The target is a phage tail terminator family protein from Clostridium, and the sequence used here may be just one domain of it. The site lies mostly across its beta strands and extends into nearby loops, offering a nanobody a mix of hydrophobic, polar and acidic side chains.

Target sequence: MVAYNDIRNAFKTIITENYNGIPIYDESIQQGFKAPAFFMQLIPINGERENKNSKSRLMMMDVQYFPKDNSTDDAFDVVDGLENLFRDSIDVNGRSLKLEYTQYQTEYDGTGIVLHFNIFINYFELIREEPTGETASEVIVKGV

Starting nanobody: EVQLVESGGGLVQAGGSLRLSCVASGITSSLFVMAWYRQPPGNERDWVATIVYEITFYADSVKGRFTVSRDNAKNTLYLQMNSLEPEDTATYYCWDNRRGIWGQGTLVTVSS

This is the structural model for those sequences.
């Protein structure tokens, strides 16, 4: 199983290495930041209960970018860069998670441009196979 | 201070249509990730649909029948429900992902 924080850290590492000097904030910061800046949020898209039909997980990493000086050119440069970084897959703790596609959209926040670069991640989360010797762990006091 | 208020629920015959609204108040920035969930009587909340800007995602049970949409000028999320079935009976909730808040819910009852 891949932890959500492992996914977040993998994306953070790639972005930090390629956009040195631009801070990445968590979503709890509401003010007191200055552009350019990144924010990141991992969003589960299908929030279904643990039905038997929930064997695959679709998630979205929303990478937000506030461009320097409200520059549209800067925003598009970042789009090109992020598309190049996130083409096919991302390695998370030795597992290769498939990136289904990317999509971006700009938004005007009353005061300026915010780029949303969305990276869609699809991976299988196996329903727990019944471990043969540990089901209900009856047997052995270990266990035994 | 942000509040979500759902409306548009009610009683409808099977095969009918209903449109739910979720109005957000106290918003200082745009809505961008919103979702609908529903809680059938005696059951847990189930995911129904999510909208991310112009991209929509649906649970298999509602795909083709329900449409989620958004009007950012009105800070309103919509759920158009068509071809309603008795199994769609539930309290429907909207969810604002950015702020981690739920609405109060609106009851939809689909009769045979």

Every structure and binding effect described here is computed, with nothing measured at the bench.

In the starting model, the nanobody's W47 and T50 hydrogen bond to the backbone of target I45, while V52, I55 and F57 in CDR2 cover a patch that includes target L58, M60 and F120. CDR1 reaches target E107 and H116, and CDR3 meets target Q41. Each round makes substitutions in the best nanobody so far, called the parent sequence.

## Round 1: CDR1 and CDR2

Against the parent sequence, S30→L + V33→I + Y53→Q + I55→Q is predicted to bind worse. In the parent, S30 and Y53 hydrogen bond to target E107, the Y53 ring lies against target Q105 and H116, V33 meets target I43, and I55 meets target Q103 and F120. The variant cannot be placed reliably, so its contacts are unknown and no single substitution can be blamed. The parent stays.

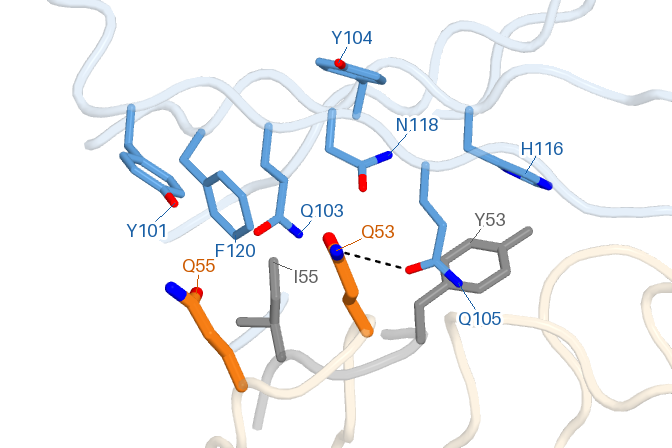
Y53→Q and I55→Q, with old side chains in gray, new ones in orange, and target residues including Q103, Q105, H116 and F120 in blue. Throughout, dashed lines are the polar contacts of just the one model drawn; a bond that most other predictions lack is treated as absent in the text.

## Round 2: Position 30

The S30→T variant shows essentially unchanged predicted binding. Threonine keeps a hydroxyl at this CDR1 position, and with it the hydrogen bond to target E107. The nanobody shifts and brings its L31 against target H116, without evident benefit, so serine stays.

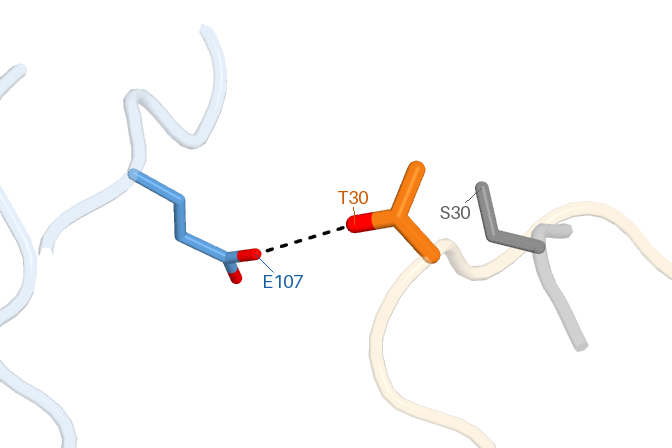
S30→T beside target E107, with the old binder overlaid on the new pose.

## Round 3: Positions 29, 30, 50 and 59

S29→R + S30→E + T50→M + A59→Q weakens predicted binding to the target. The parent's S29 and A59 only graze the surface, but S30 hydrogen bonds to target E107 and T50 to the backbone of target I45. Glutamate could be repelled by that acidic neighbour, and methionine lacks threonine's hydroxyl. Both explanations are tentative because the variant has no dependable pose. The set is dropped.

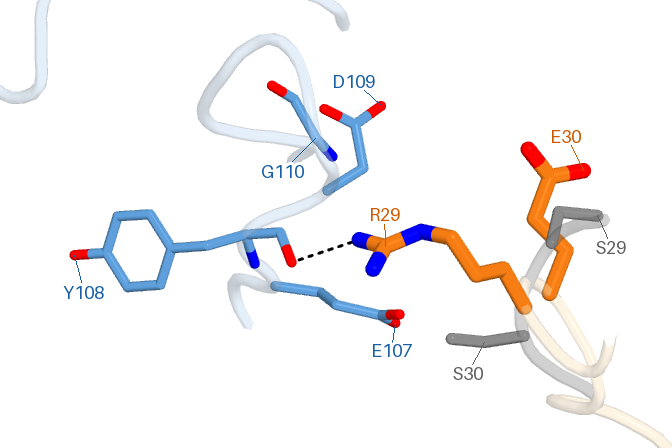
S29→R and S30→E near target E107, Y108 and D109.

## Round 4: Neighbours in CDR2

Grafting V52→Y + Y53→L onto the parent sequence is predicted to loosen its grip. The parent's V52 rests on target M60, and Y53 hydrogen bonds to target E107 and H116. Tyrosine may be too large for the valine's place, and leucine cannot make those hydrogen bonds, but the modelled complex is too uncertain to test either idea. Neither substitution is kept.

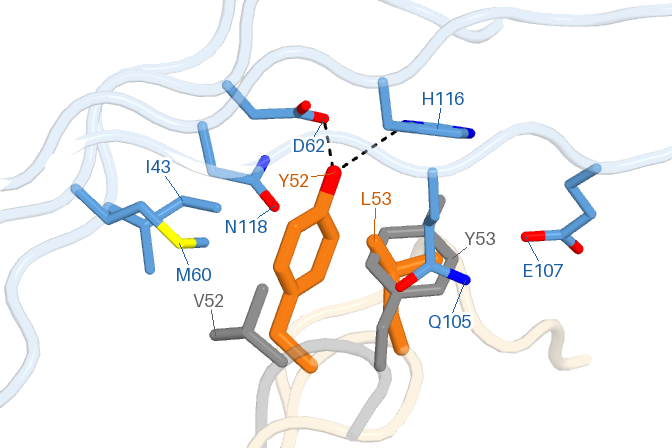
V52→Y and Y53→L among target M60, Q105, E107 and H116.

## Round 5: Position 98

Compared with the parent sequence, R98→Y is predicted to bind better. Arginine at this CDR3 position only brushes target Q41. Tyrosine lies against target Q41, I43 and D62, hydrogen bonds to D62, and makes a backbone hydrogen bond with Q41. As the pose adjusts, binder L31 meets target H116 and binder I55 meets target Y101.

A ring tipped with a hydroxyl seems well suited to a spot where a hydrophobic side chain sits near a carboxylate. Y98 joins the parent sequence.

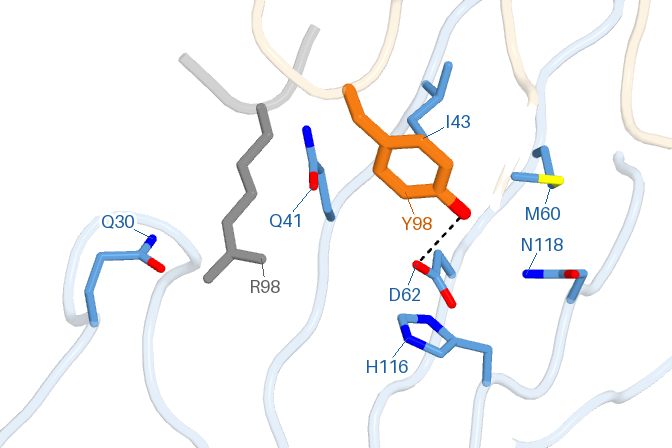
R98→Y with target Q41, I43, M60 and D62.

## Round 6: The hydroxyl at 53

The Y53→F variant shows about the same predicted binding. In the current parent, Y53 simply leans on target Q105, and phenylalanine keeps that contact while adding target H116. The pose moves, restoring the bond from S30 to target E107 and the contact of V33 with target I43, while L31 leaves target H116. The hydroxyl appears dispensable in this setting, but with no gain, Y53 stays.

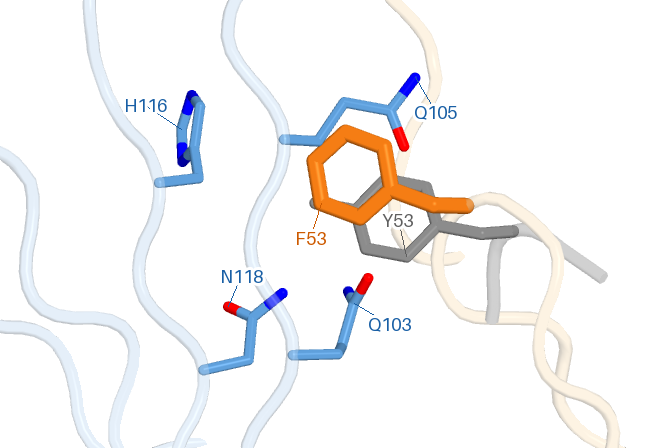
Y53→F with target Q103, Q105, H116 and N118.

## Round 7: Positions 29 and 55

S29→R + I55→Q strengthens predicted binding to the target. In CDR1, serine's hydrogen bond to target E107 becomes a salt bridge, and the arginine also reaches target D109. In CDR2, isoleucine's packing against target Y101 and F120 gives way to a glutamine hydrogen bond with Y101.

The pose shifts too. Binder F32 settles against target E107 and H116, and binder D60 parts from target E48, giving up a backbone hydrogen bond but separating like charges. A positive charge beside an acidic patch is a plausible benefit, though the two substitutions cannot be credited separately. Both are carried forward.

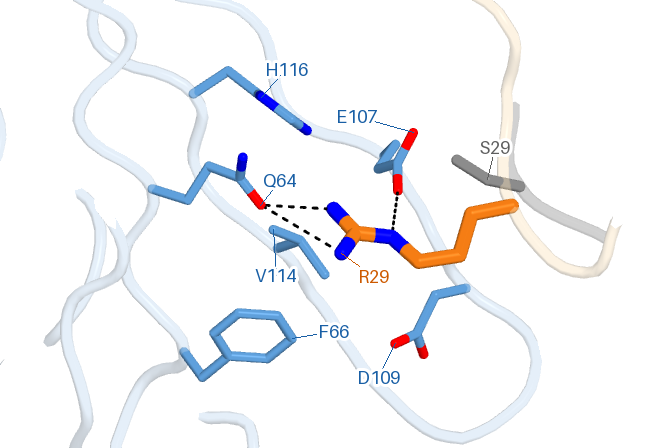
S29→R near target E107 and D109, with the old binder overlaid on the new pose.

## Round 8: Positions 29 and 53

Putting R29→F + Y53→E into the parent sequence greatly loosens its predicted grip. Phenylalanine cannot form the salt bridge to target E107. Glutamate replaces a ring that now rests on target Q105 and N118 and hydrogen bonds to the latter. Together they make the binder more negative near an acidic surface, which may explain the loss, although no trustworthy pose emerges. Both are discarded.

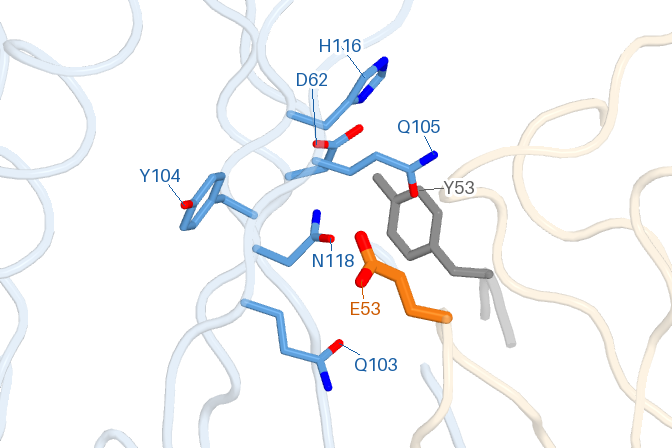
Y53→E among target D62, Q105, H116 and N118.

## Round 9: Aspartate at 53

Relative to the parent sequence, Y53→D is predicted to bind worse. Aspartate still touches target Q105 but loses tyrosine's packing and hydrogen bond at target N118. Elsewhere, V52 stops packing against target I45 and Y98 against target D62, and a new salt bridge from binder D60 to target K55 does not make up the difference. A short, charged side chain seems a poor replacement for a broad ring here, so Y53 remains.

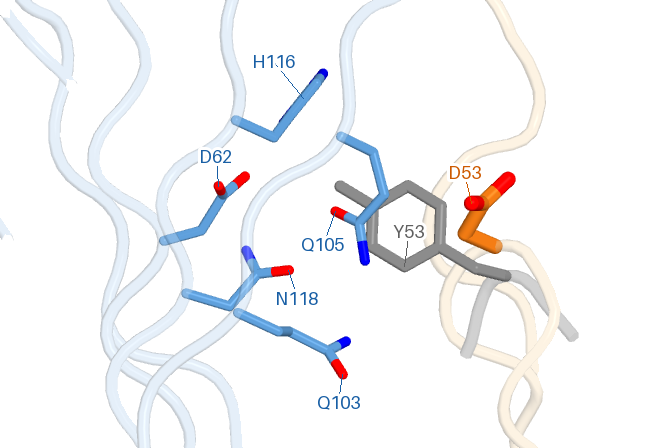
Y53→D with target Q103, Q105, H116 and N118.

## Round 10: All three CDRs

The V33→S + Y53→W + Q55→V + N97→T variant shows roughly unchanged predicted binding. Tryptophan covers target Q105 and H116 and preserves the hydrogen bond to target N118. Valine, however, loses the bond to target Y101, and threonine loses those N97 made with target Q41 and P44. Binder position 33 makes little contact either way.

In the shifted pose, W47 regains its bond to the backbone of target I45, while Y98 loses its bond to target D62. Gains and losses may be cancelling. The parent is retained.

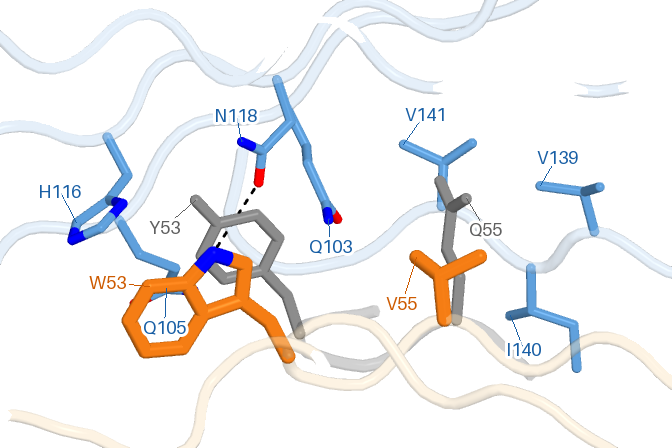
Y53→W and Q55→V near target Q103, Q105, H116 and N118, with the old binder overlaid on the new pose.

## Round 11: Positions 32, 50, 52 and 98

F32→T + T50→L + V52→Y + Y98→L sharply weakens predicted binding. The set removes the F32 ring from target E107 and H116, along with the side chains that hydrogen bond to the target's I45 backbone and to its D62. It also adds bulk where V52 fits against target I45 and F120. Any of these could hurt, and the variant's placement is too uncertain to say which does. None is kept.

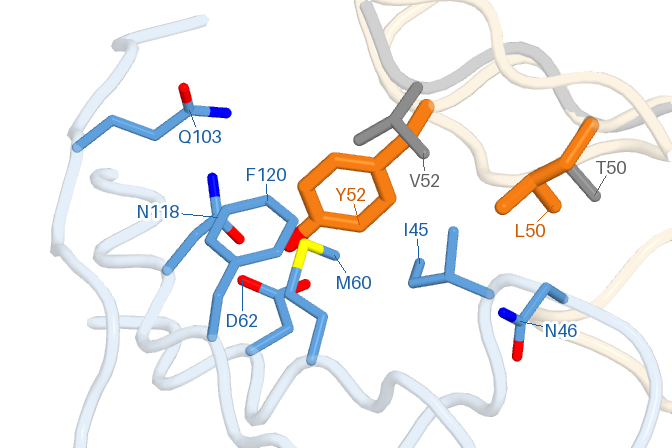
V52→Y and T50→L near target I45, M60 and F120, with the variant overlaid on the earlier design's pose.

## Round 12: Positions 53 and 55

Grafting Y53→F + Q55→V onto the parent sequence is expected to loosen its hold. Phenylalanine sits against target Q105 and H116, and valine against target Y101, but the hydrogen bonds to target N118 and Y101 are gone and the pose shifts.

Y53→F alone was neutral in an earlier parent, which casts some suspicion on Q55→V. Yet that parent had no bond from Y53 to target N118 to lose, and valine was tolerated alongside other changes in round 10. Losing both polar contacts at once may be what matters. The pair is dropped.

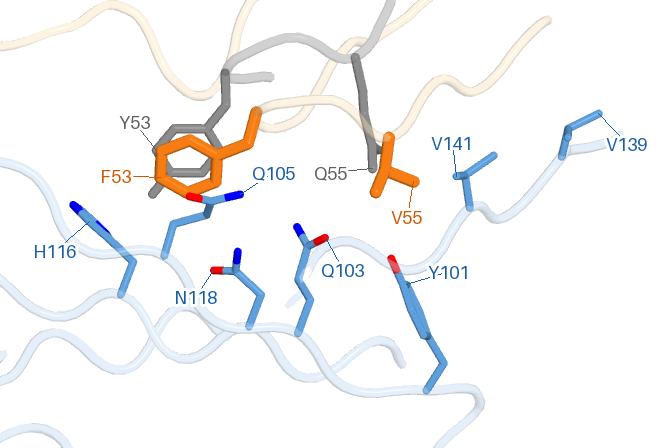
Y53→F and Q55→V with target Y101, Q105, H116 and N118.

## Round 13: Positions 32 and 53

Set against the parent sequence, F32→Y + Y53→D comes out worse in predicted binding. The new CDR1 tyrosine stays on target H116, leaves target E107, and hydrogen bonds to target Q105 and N118. Aspartate again contacts only target Q105, and as the pose moves, Y98 loses its backbone hydrogen bond with target Q41. The added bonds apparently cannot offset a substitution that was already unfavorable alone. The parent stands.

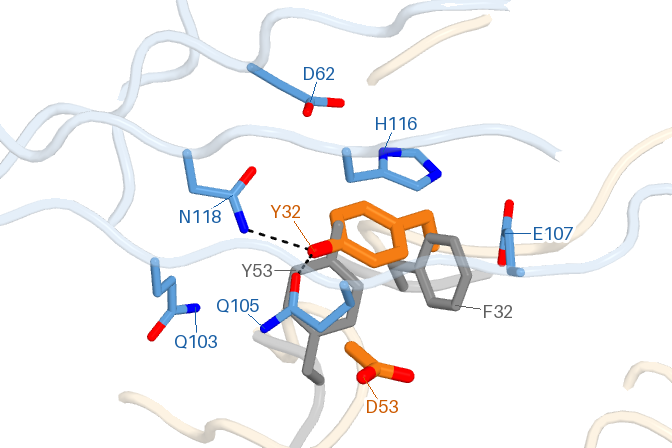
F32→Y and Y53→D among target Q105, E107, H116 and N118.

## Round 14: Positions 32, 33, 53 and 97

The F32→I + V33→A + Y53→W + N97→A variant shows better predicted binding. Tryptophan again spans target Q105 and H116 and hydrogen bonds to target N118, its indole offering both a wide face and an NH donor. The other three new side chains are smaller than before and only skim the target, so the packing of F32 and the hydrogen bonds of N97 are given up.

In exchange, binder W95 meets target P44 and binder Q55 packs against target Y101. Trimming side chains may let their neighbours settle more closely. Tryptophan cannot take sole credit, since it also appeared in the neutral round 10. All four substitutions enter the parent sequence.

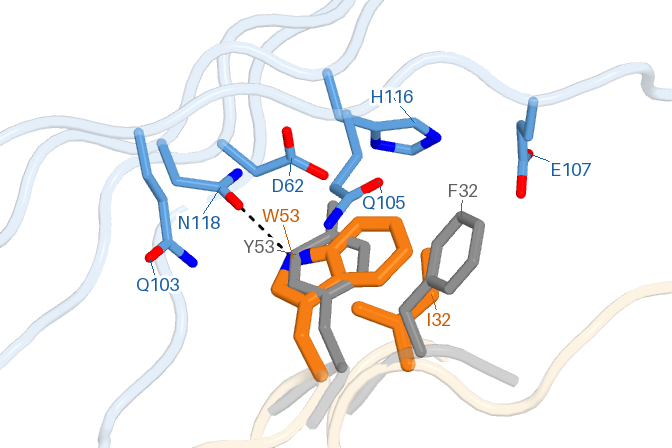
Y53→W and F32→I with target Q105, E107, H116 and N118.

## Round 15: Position 57

F57→E greatly weakens predicted binding to the target. Both side chains lie against target I45 and L58 from CDR2, so the contacts alone do not explain the drop. The likely reason is chemical: phenylalanine matches these hydrophobic neighbours, whereas a carboxylate must shed water and finds no compensating partner in their side chains. F57 stays.

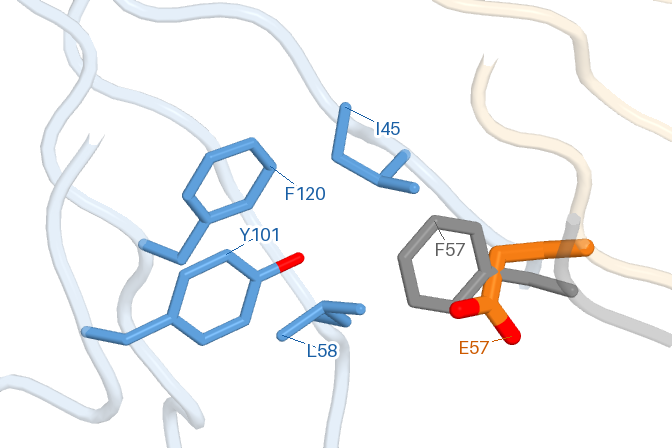
F57→E beside target I45, L58, Y101 and F120.

## Round 16: CDR2 and CDR3

Adding T50→I + V52→I + A97→R + Y98→F to the parent sequence loosens its predicted grip by a wide margin. Isoleucine at 50 and phenylalanine at 98 lack the hydroxyls that can bond to the target's I45 backbone and its D62, respectively. The other two changes add bulk, where V52 meets target I45 and M60 and where A97 lightly touches target Q41 and I43. Lost bonds and crowding are both plausible, but there is no reliable structure to decide between them. The set is rejected.

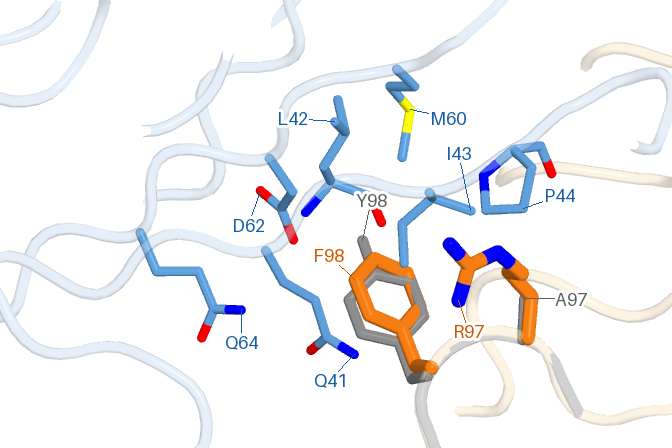
Y98→F and A97→R near target Q41, I43, P44 and D62, with the variant overlaid on the earlier design's pose.

## Round 17: Histidine and threonine

Next to the parent sequence, R29→H + W53→T is predicted to bind far worse. Histidine, shorter and mostly uncharged, hardly reaches target E107, and the salt bridge disappears. Threonine finds a hydrogen bond to target Q103 but abandons tryptophan's contacts with target Q105, H116 and N118. The pose shifts, and Q55 loses its bond to target Y101. Losing the charge, the ring or both probably accounts for the result, and neither substitution is kept.

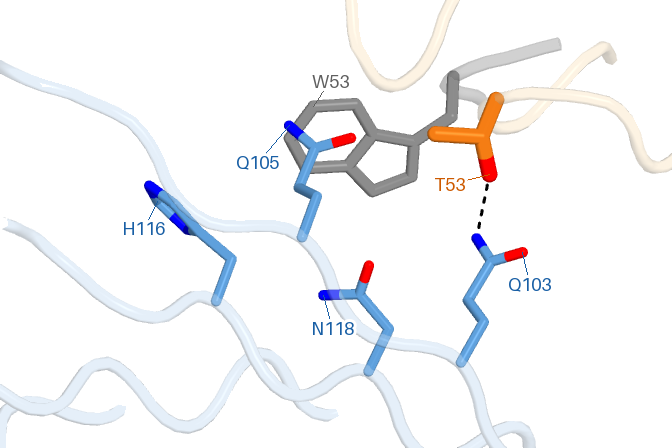
W53→T with target Q103, Q105, H116 and N118.

## What this target wants

The best design is the one from round 14, which is predicted to bind far better than the starting nanobody. It carries S29→R + F32→I + V33→A + Y53→W + I55→Q + N97→A + R98→Y, and its interface is modelled with confidence.

Final nanobody: EVQLVESGGGLVQAGGSLRLSCVASGITRSLIAMAWYRQPPGNERDWVATIVWEQTFYADSVKGRFTVSRDNAKNTLYLQMNSLEPEDTATYYCWDAYRGIWGQGTLVTVSS

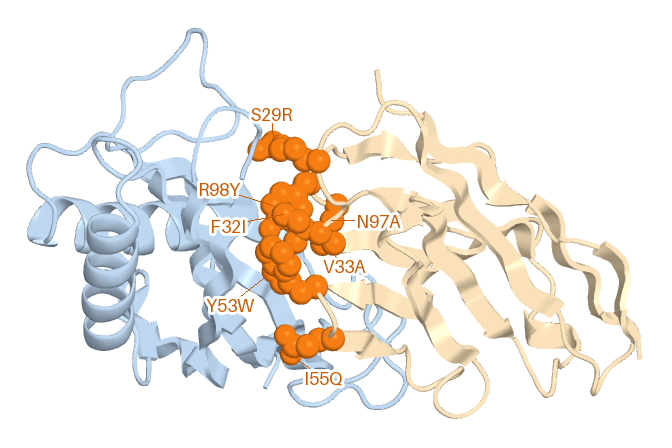
The final complex, with the target in pale blue, the binder in pale orange, and side chains that differ from the start as orange spheres.

The predictions favor aromatic side chains matched to their surroundings. Binder position 98 suits tyrosine, which covers target Q41, I43 and M60 and hydrogen bonds to target D62, and it is the only gain traced to a single substitution. Position 53 suits a ring over target Q105 and H116, with tryptophan also bonding to target N118. Position 57 suits hydrophobic phenylalanine against target I45 and L58.

Around those rings, the favored design has arginine at 29 to pair with target E107 and glutamine at 55 to hydrogen bond with target Y101 and Q103. It keeps W47 and T50 bonded to the backbone of target I45, a compact V52 against target I45 and M60, and W95 on target P44. Smaller side chains work at binder positions 32, 33 and 97, at least in combination with W53.

The clearest thing to avoid is an acidic side chain at binder position 53 or 57, where single substitutions lower predicted binding. Variants that replace R29, T50 or Y98, or enlarge V52, also fare poorly in the predictions, though those changes always came with others and the lesson is less certain.